Designing a minibinder against the PpiC domain of SurA

The surface this binder covers, on the PpiC domain of the chaperone SurA from Albidiferax ferrireducens, consists mostly of loops. One is rich in small residues that leave its backbone accessible, and others present methionine, valine and phenylalanine side chains beside a few strand residues. All structures and binding outcomes here come from computation, not experiment.

Target sequence: VTQSRARHILLRVSPQLTESAARDKLNEFKKRVAAGQADFAALARDHSQDGSAAQGGDLGWANPGMFVPEFEAVMNSLTPGQISEPLVSRFGVHLIQLME

Starting binder, 74 residues: MSARVRELWKRYWNEITGFFKENLPRFRKMKDSDVMREIRRFIRERGIAKTEEDEEELIESQIIYLAPYVPPQQ

Computed backbone of the complex, before any changes:
């Protein structure tokens, strides 16, 4: 596949939110979404600190090389519909879901 | 992210991401500093943000698209 469509939630690490706390929070989001008890897009709108937050975390269709290498590697490891483990990057912690 | 910048993303998402996607082949052949200059120019020329504070927040909230061109925080 030359293009992927994914969405994500980014929590930036800061004095107010540690990496560990961000990871725990995203794991909680993942569990609630997987159980049908939360909507991924709504969580992204409410909590994500990436520009895609207004779009429910939806990053649209993207070509290889548009994302940081560590994000792209995780995205490529997912199957459609799957939500990743929290991913730590130089910008914070991400929860990624592959759409297609 | 401020409510103002969130609204800017909602309004301009397609234009900003389209600019990045359209220019990615060219950006891959440029120095990181030159790429950042182009992105800032695009935002400024379009008048997307009214203040430097909003402009900077908008750029910082483009982390997933800008990451190869932004120095690590550490």
């Amino acid at each position: 596949v030359t293009q992927s469509r994914a969405r994500h939630i980014l929590l930036r690490v800061s004095p107010q939110l540690t990496e560990s706390a961000a990871r725990d929070k995203l794991n909680e989001f993942k569990k609630r979404v997987a159980a049908g008890q939360a909507d991924f897009a709504a969580l992204a709108r409410d909590h994500s600190q990436d520009g895609s937050a207004a779009q429910g975390g939806d990053l649209g269709w993207a070509n290889p090389g548009m994302f940081v290498p560590e994000f792209e590697a995780v995205m490529n490891s997912l199957t459609p519909g799957q939500i990743s483990e929290p991913l730590v990057s130089r910008f914070g912690v991400h929860l990624i879901q592959l759409m297609e | 992210m401020s409510a103002r910048v969130r609204e800017l993303w909602k309004r301009y998402w397609n234009e900003i991401t389209g600019f990045f996607k359209e220019n990615l082949p060219r950006f891959r052949k440029m120095k990181d500093s030159d790429v950042m200059r182009e992105i800032r120019r695009f935002i400024r020329e379009r008048g997307i943000a009214k203040t430097e504070e909003d402009e900077e927040e908008l750029i910082e909230s483009q982390i997933i698209y800008l990451a190869p061109y932004v120095p690590p925080q550490q």

Each round makes one or more swaps in the incumbent, the best design so far, and compares the result with it. Swapped residues always belong to the binder.

Round 1. With Leu24→Glu and Arg28→His in helix 1, the binder is predicted to hold the target less firmly. Leu24 rests on the target's Met66, while Arg28 only grazes its Gly65. The variant has no reliable pose, but a charge probably suits the greasy methionine less than leucine does.

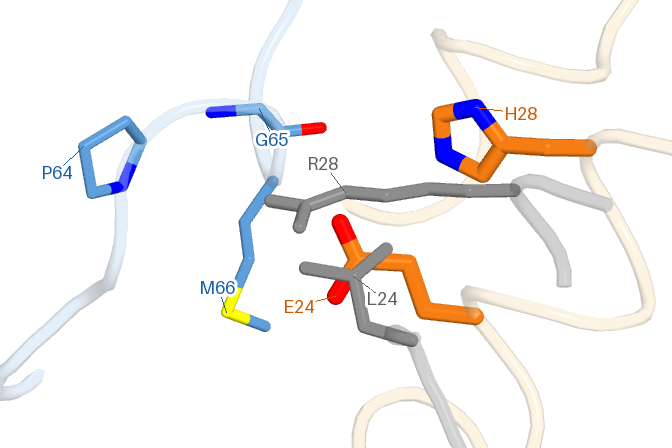
Leu24→Glu and Arg28→His near the target's Gly65 and Met66, with old side chains gray, new ones orange and target residues blue. Only one of the repeated predictions is pictured each time, with dashes for its possible hydrogen bonds; the discussion ignores those that don't recur across predictions.

Round 2. The sequence containing Ile63→Met, Ala67→Trp and Pro72→Asp is expected to bind more loosely. In helix 3, Ile63 lies against the target's Arg12 and Phe91, and Ala67 against its Val68 and Phe91; the loop residue Pro72 meets target Arg90. No dependable complex emerges, perhaps because tryptophan overfills the space alanine occupies.

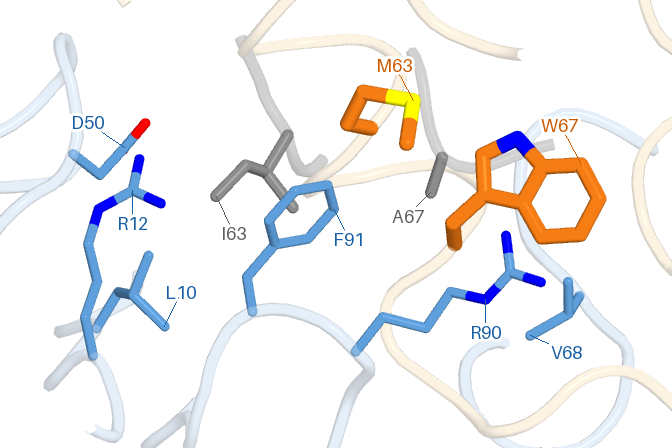
Ala67→Trp and Ile63→Met with the target's Arg12, Val68 and Phe91.

Round 3. Trp9→Ala and Trp13→Asn in helix 1 lower predicted binding. Trp9 covers the target's Gly51, and Trp13 spans its Ser52, Gln55 and Leu59. Flat rings can lie close against a loop of small residues, so removing both may explain why the variant finds no convincing placement.

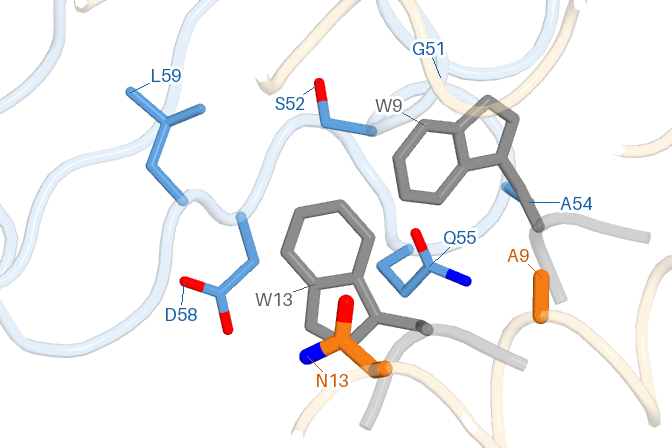
Trp13→Asn and Trp9→Ala with the target's Gly51, Ser52, Gln55 and Leu59.

Round 4. The Met1→Arg, Arg6→Thr variant is predicted to show weaker binding than the incumbent. The terminal Met1 touches target Gly51, and Arg6 in helix 1 hydrogen-bonds to the backbone of target Arg45. Threonine may be too short to reach, though the new pose is too uncertain to tell.

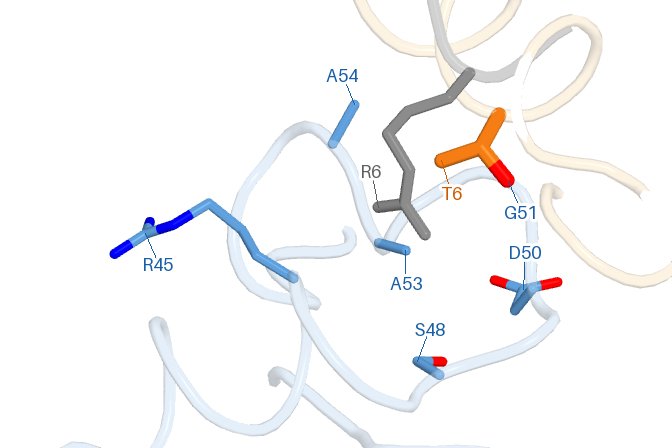
Arg6→Thr, overlaid on the earlier pose, near the target's Arg45 and Ala54.

Round 5. With Lys21→Arg, Arg28→Met and Ile63→Lys, the modelled hold on the target is less firm. Lys21 in helix 1 leans on target Met66, Arg28 brushes target Gly65, and Ile63 meets target Arg12 and Phe91. Lysine beside Arg12 could be repelled, but no trustworthy pose is available to check this. The starting design remains the incumbent.

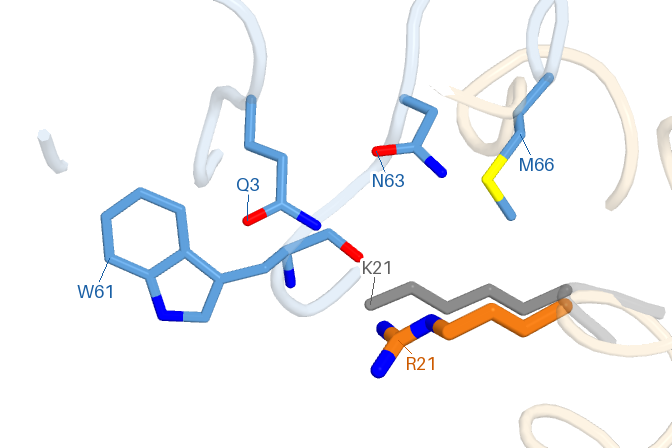
Lys21→Arg, overlaid on the earlier pose, near the target's Trp61 and Met66.

Round 6. The sequence containing Met1→Thr and Val70→Leu is predicted to bind about as tightly as the incumbent, and is not kept. Thr1 gives up target Gly51, and loop residue 70 trades packing on target Phe91 for glancing contact with Val68 and Arg90. Gains elsewhere may compensate: binder Lys10 reaches target Ala54, and binder Tyr69 hydrogen-bonds to the backbone of target Leu59.

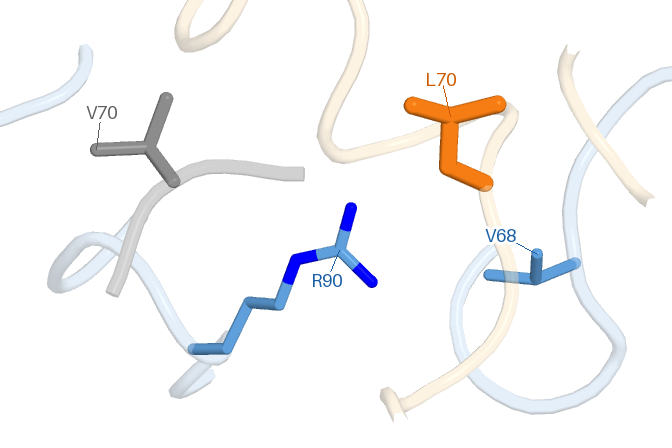
Val70→Leu near the target's Val68 and Arg90, with the old binder overlaid on the new pose.

Round 7. Tyr69→Phe, in the loop after helix 3, raises predicted binding. Tyr69 has no stable contact in the incumbent, whereas Phe69 settles against the target's Leu59, Ala62, Met66 and Phe67. Without a hydroxyl to satisfy, the ring presumably enters this nonpolar patch more easily. Binder Arg6 and Trp9 also gain target Ala54, and this design becomes the incumbent.

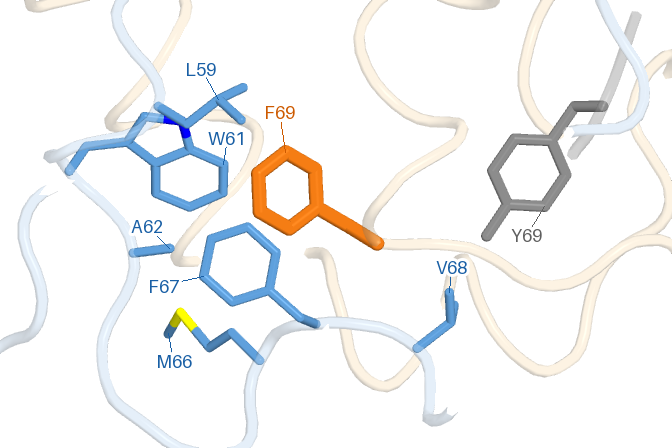
Tyr69→Phe with the target's Leu59, Ala62, Met66 and Phe67, the old binder overlaid on the new pose.

Round 8. The Ile63→Leu, Tyr65→Asp, Pro72→Ala variant is expected to bind far more weakly. Ile63 and Pro72 now only skim the target's Phe91 and Arg90, but Tyr65 in helix 3 covers its Asp50, Ser52 and Leu59. The variant cannot be placed reliably. Asp65 is the likeliest cause, since it removes a ring and brings negative charge toward target Asp50.

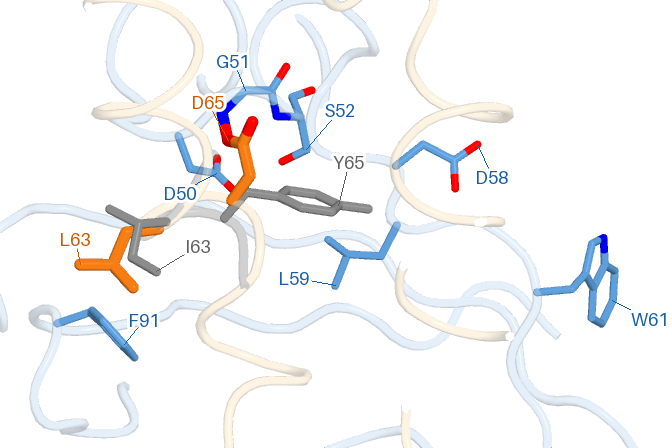
Tyr65→Asp and Ile63→Leu with the target's Asp50, Ser52, Leu59 and Phe91.

Round 9. With Arg6→Phe and Ser61→Gly, the binder is predicted to hold the target much less firmly. Arg6 bonds to the backbone of target Arg45 and touches Ala54, while Ser61 in helix 3 forms a backbone-to-backbone hydrogen bond with target Gly51. Phenylalanine cannot replace the arginine's bond, and glycine can loosen a helix, but with no credible pose the cause stays open.

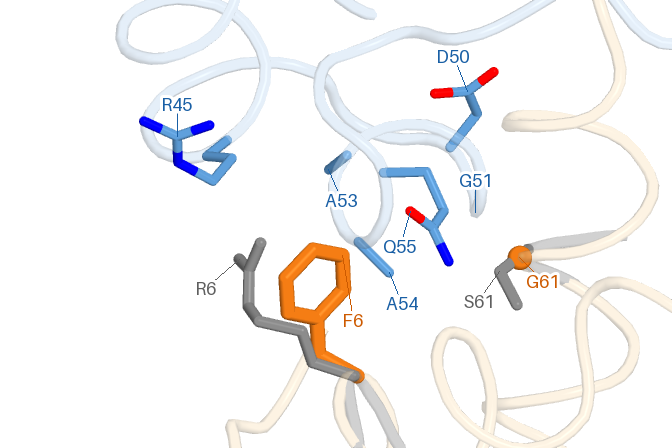
Arg6→Phe and Ser61→Gly, overlaid on the earlier pose, near the target's Arg45, Gly51 and Ala54.

Round 10. The sequence containing Ser61→Gly, Ile64→Met and Tyr65→Phe, all in helix 3, has roughly unchanged predicted tightness and is set aside. Gly61 keeps the bond to target Gly51, which needs no side chain. Met64 inherits isoleucine's contacts with the target's Leu10, Arg12, Asp50 and Phe91, while Phe65 keeps its Ser52 and Leu59 but releases Asp50. Binder Ile63 gains target Phe91 as binder Trp13 loses target Ser52.

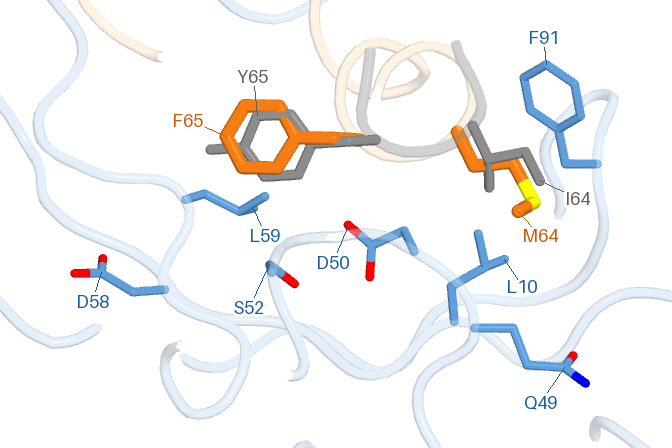
Ile64→Met and Tyr65→Phe with the target's Leu10, Asp50, Leu59 and Phe91.

Round 11. Trp9→Phe sends predicted binding sharply down. The smaller ring still covers target Gly51 but no longer reaches Ala54, and binder Trp13 loses target Asp58. Helix 1 may sit less snugly in this design, although such modest changes hardly account for so large a drop.

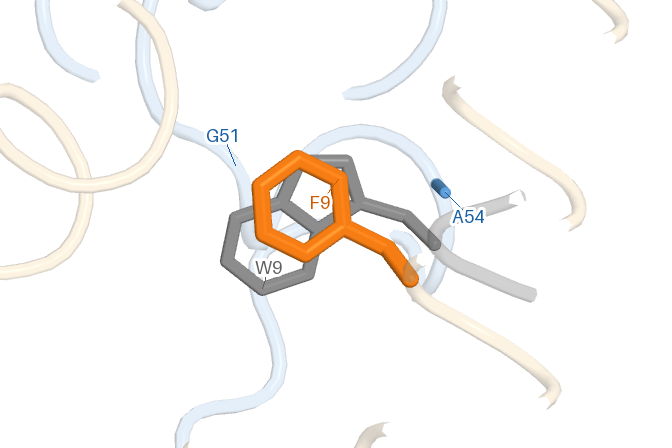
Trp9→Phe beside the target's Gly51 and Ala54.

Round 12. The Ser61→Gly, Tyr65→Phe variant is expected to show weaker binding than the incumbent. Phe65 preserves tyrosine's contacts and binder Ile63 gains target Phe91, but Gly61 loses the bond to target Gly51, and binder residues 6 and 9 leave target Ala54. Round 10 differs only by having Met64, which suggests that methionine helps in this setting.

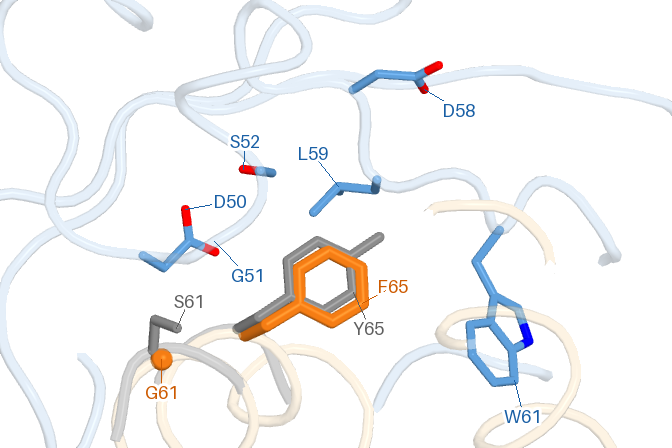
Tyr65→Phe and Ser61→Gly with the target's Asp50, Gly51, Ser52 and Leu59.

Round 13. With Arg6→Lys, Pro68→Asp and Pro71→Lys, the computed hold is far less firm. Besides Arg6's contacts with target Arg45 and Ala54, these swaps put a nonpolar loop interface at stake. Binder Pro68 nestles against the target's Phe67 and Phe71 and bonds backbone to backbone with its Val68, which binder Pro71 also touches. Replacing rigid prolines with charges plausibly costs both shape and packing, and no well-defined pose remains.

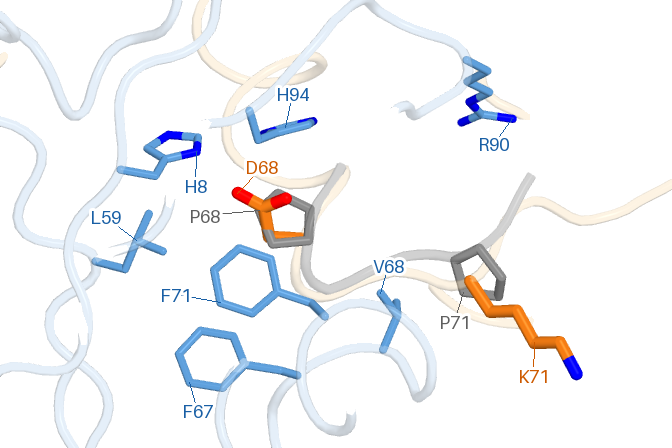
Pro68→Asp and Pro71→Lys with the target's Phe67, Val68 and Phe71.

Round 14. The sequence containing Ile63→Leu and Ile64→Met is predicted to bind more tightly, and takes over as incumbent. Leu63 rests on target Phe91, which isoleucine only grazes, and Met64 adds target Gln49 to its existing partners. Side chains without branching next to the backbone may fit more freely here. Binder Ser61 gains target Asp50, while binder Trp13 and Leu24 lose their packing on target Asp58 and Met66 respectively.

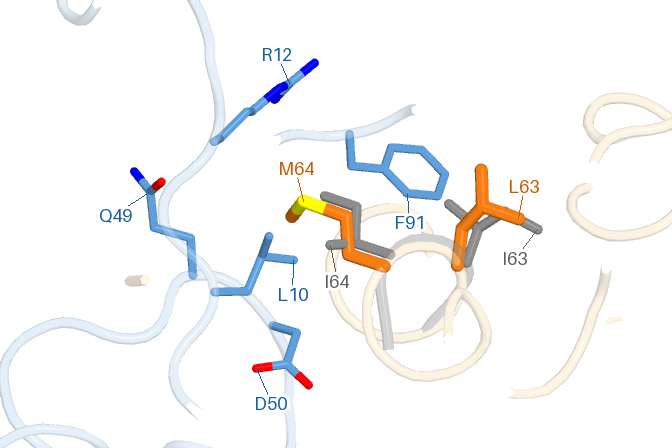
Ile64→Met and Ile63→Leu with the target's Leu10, Arg12, Gln49, Asp50 and Phe91.

Round 15. Met64→Gln brings predicted binding down. Glutamine still meets the target's Leu10, Arg12, Asp50 and Phe91, but loses Gln49, and the salt bridge from binder Glu60 to target Arg12 disappears. The side chains are similar in length, so the likely problem is burying a polar amide against leucine and phenylalanine.

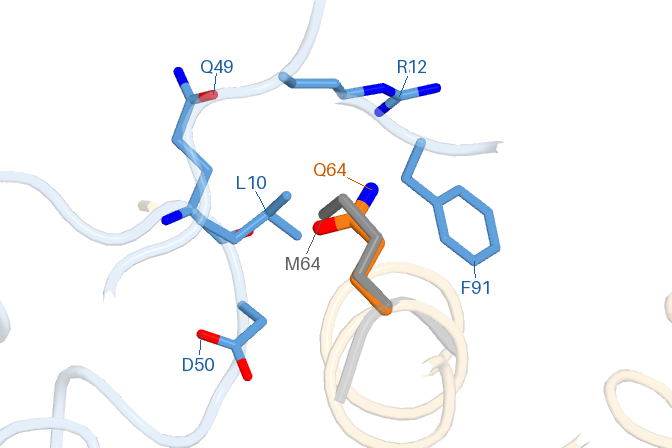
Met64→Gln among the target's Leu10, Arg12, Gln49, Asp50 and Phe91.

Round 16. The Trp9→Phe, Ser61→Gly, Tyr65→Phe variant is expected to bind more strongly, and becomes the incumbent. Phe9 keeps target Gly51 but drops Ala54, Gly61 keeps the backbone bond but drops target Asp50, and Phe65 adds target Leu59. Binder Trp13 gains target Gly51, while binder Met1 and Lys10 lose Gly51 and Ala54 respectively. These swaps fare poorly in rounds 11 and 12, so their value seems to depend on one another or on Leu63 and Met64.

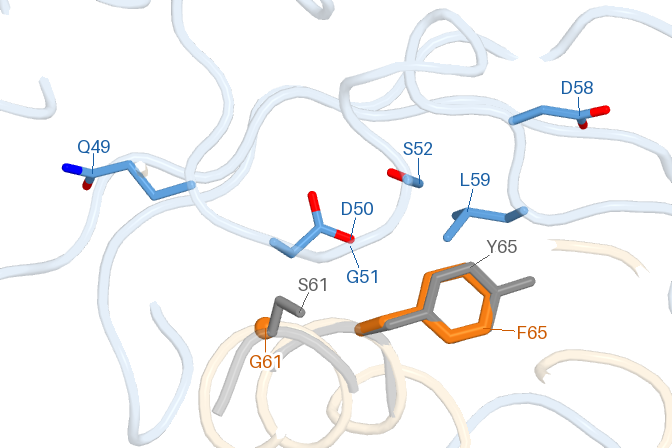
Tyr65→Phe and Ser61→Gly with the target's Asp50, Gly51, Ser52 and Leu59.

Round 17. With Met1→Asp, Leu24→Pro and Arg28→Gln, the binder is predicted to hold the target far less firmly. Met1 now touches target Asp50, Leu24 just brushes target Met66, and Arg28 bonds to the backbone of target Gly65 and Met66. The variant has no reliable pose. Charge repulsion, a proline kink in helix 1 and the loss of arginine's reach could each contribute.

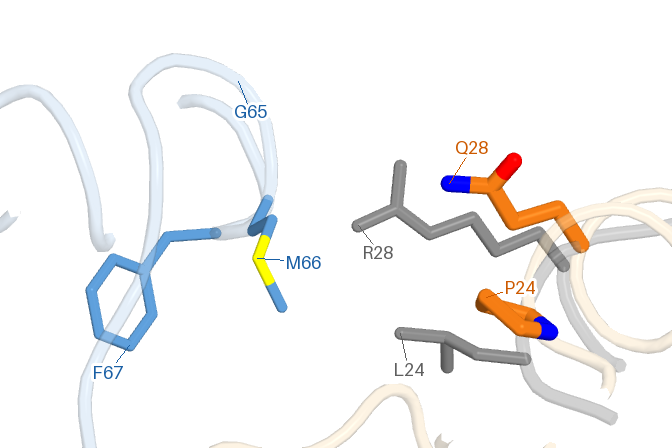
Arg28→Gln and Leu24→Pro, overlaid on the earlier pose, near the target's Gly65 and Met66.

Round 18. The sequence containing Arg28→Asn, Asp32→Asn and Leu63→Val is expected to bind much more loosely. Asparagine is probably too short for Arg28's backbone bonds, neutralizing Asp32 in helix 2 rules out its salt bridge with target Arg90, and valine offers target Phe91 less surface. The modelled complex is too uncertain to separate these effects.

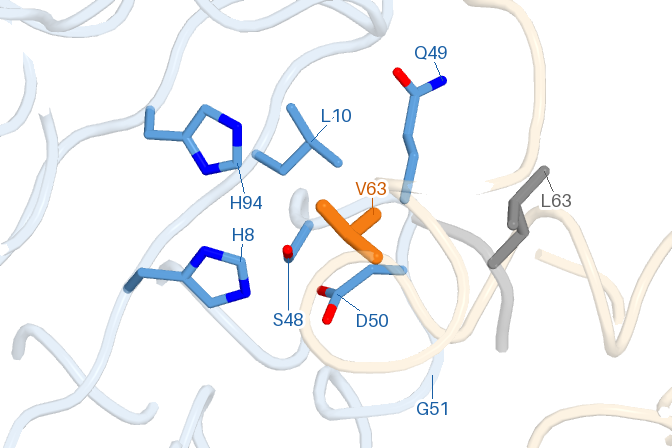
Leu63→Val, overlaid on the earlier pose, with the target's Leu10, Gln49 and Asp50.

Round 19. Arg6→Phe and Val35→Ile raise predicted binding, and both are kept. Phe6 exchanges a backbone hydrogen bond for packing on the target's Arg45, Ala53 and Ala54, while binder Arg28 loses its bond to target Gly65. Residue 35 in helix 2 makes no lasting target contact either way, so Phe6 is the likelier contributor, though it is not tested alone. The contrast with round 9 again suggests that context matters.

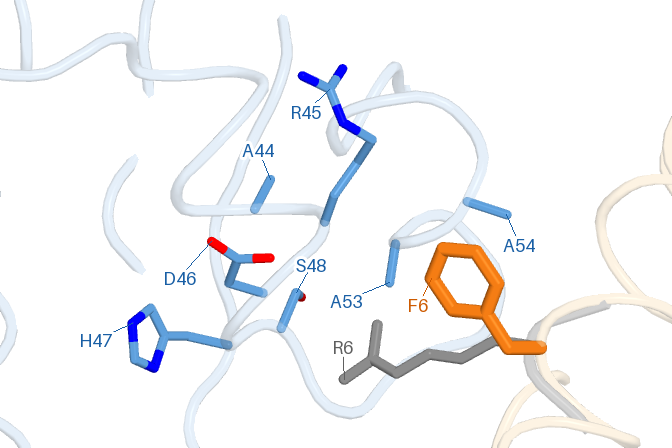
Arg6→Phe with the target's Arg45, Ala53 and Ala54.

The best design combines the swaps from rounds 7, 14, 16 and 19. It is predicted to bind far better than the start, with a confidently modelled interface.

Final binder: MSARVFELFKRYWNEITGFFKENLPRFRKMKDSDIMREIRRFIRERGIAKTEEDEEELIEGQLMFLAPFVPPQQ

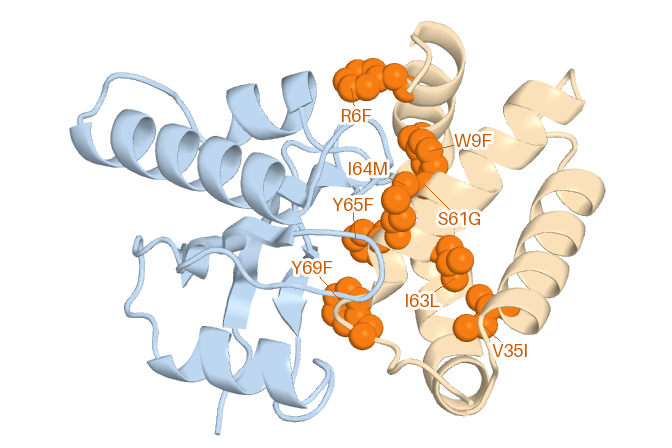
The whole final complex, with the target pale blue, the binder pale orange and side chains that differ from the start as orange spheres.

The predictions favor a nonpolar center formed by helix 3 and the following loop. Binder position 64 suits a flexible hydrophobe, with methionine preferred to glutamine against the target's Leu10 and Phe91, and position 69 suits phenylalanine over tyrosine against its Leu59 and Phe67. Leu63 and the small Ala67 flank target Phe91, while prolines 68 and 71 fit around target Val68.

Along the target loop from Asp50 to Gln55, the models favor aromatic rings at binder positions 6, 9, 13 and 65, with a backbone hydrogen bond from position 61 to target Gly51. Polar anchors complete the interface: binder Glu60 and Asp32 pair with the target's Arg12 and Arg90, and binder Arg28 reaches the backbone of its Met66.

The predictions discourage charges at the nonpolar contacts, small polar replacements for the rings, and shortening or neutralizing the anchors, although most of that evidence comes from grouped swaps. They also caution against judging a swap only once, since Phe6, Phe9 and Gly61 are each disfavored in one setting yet belong to the best design.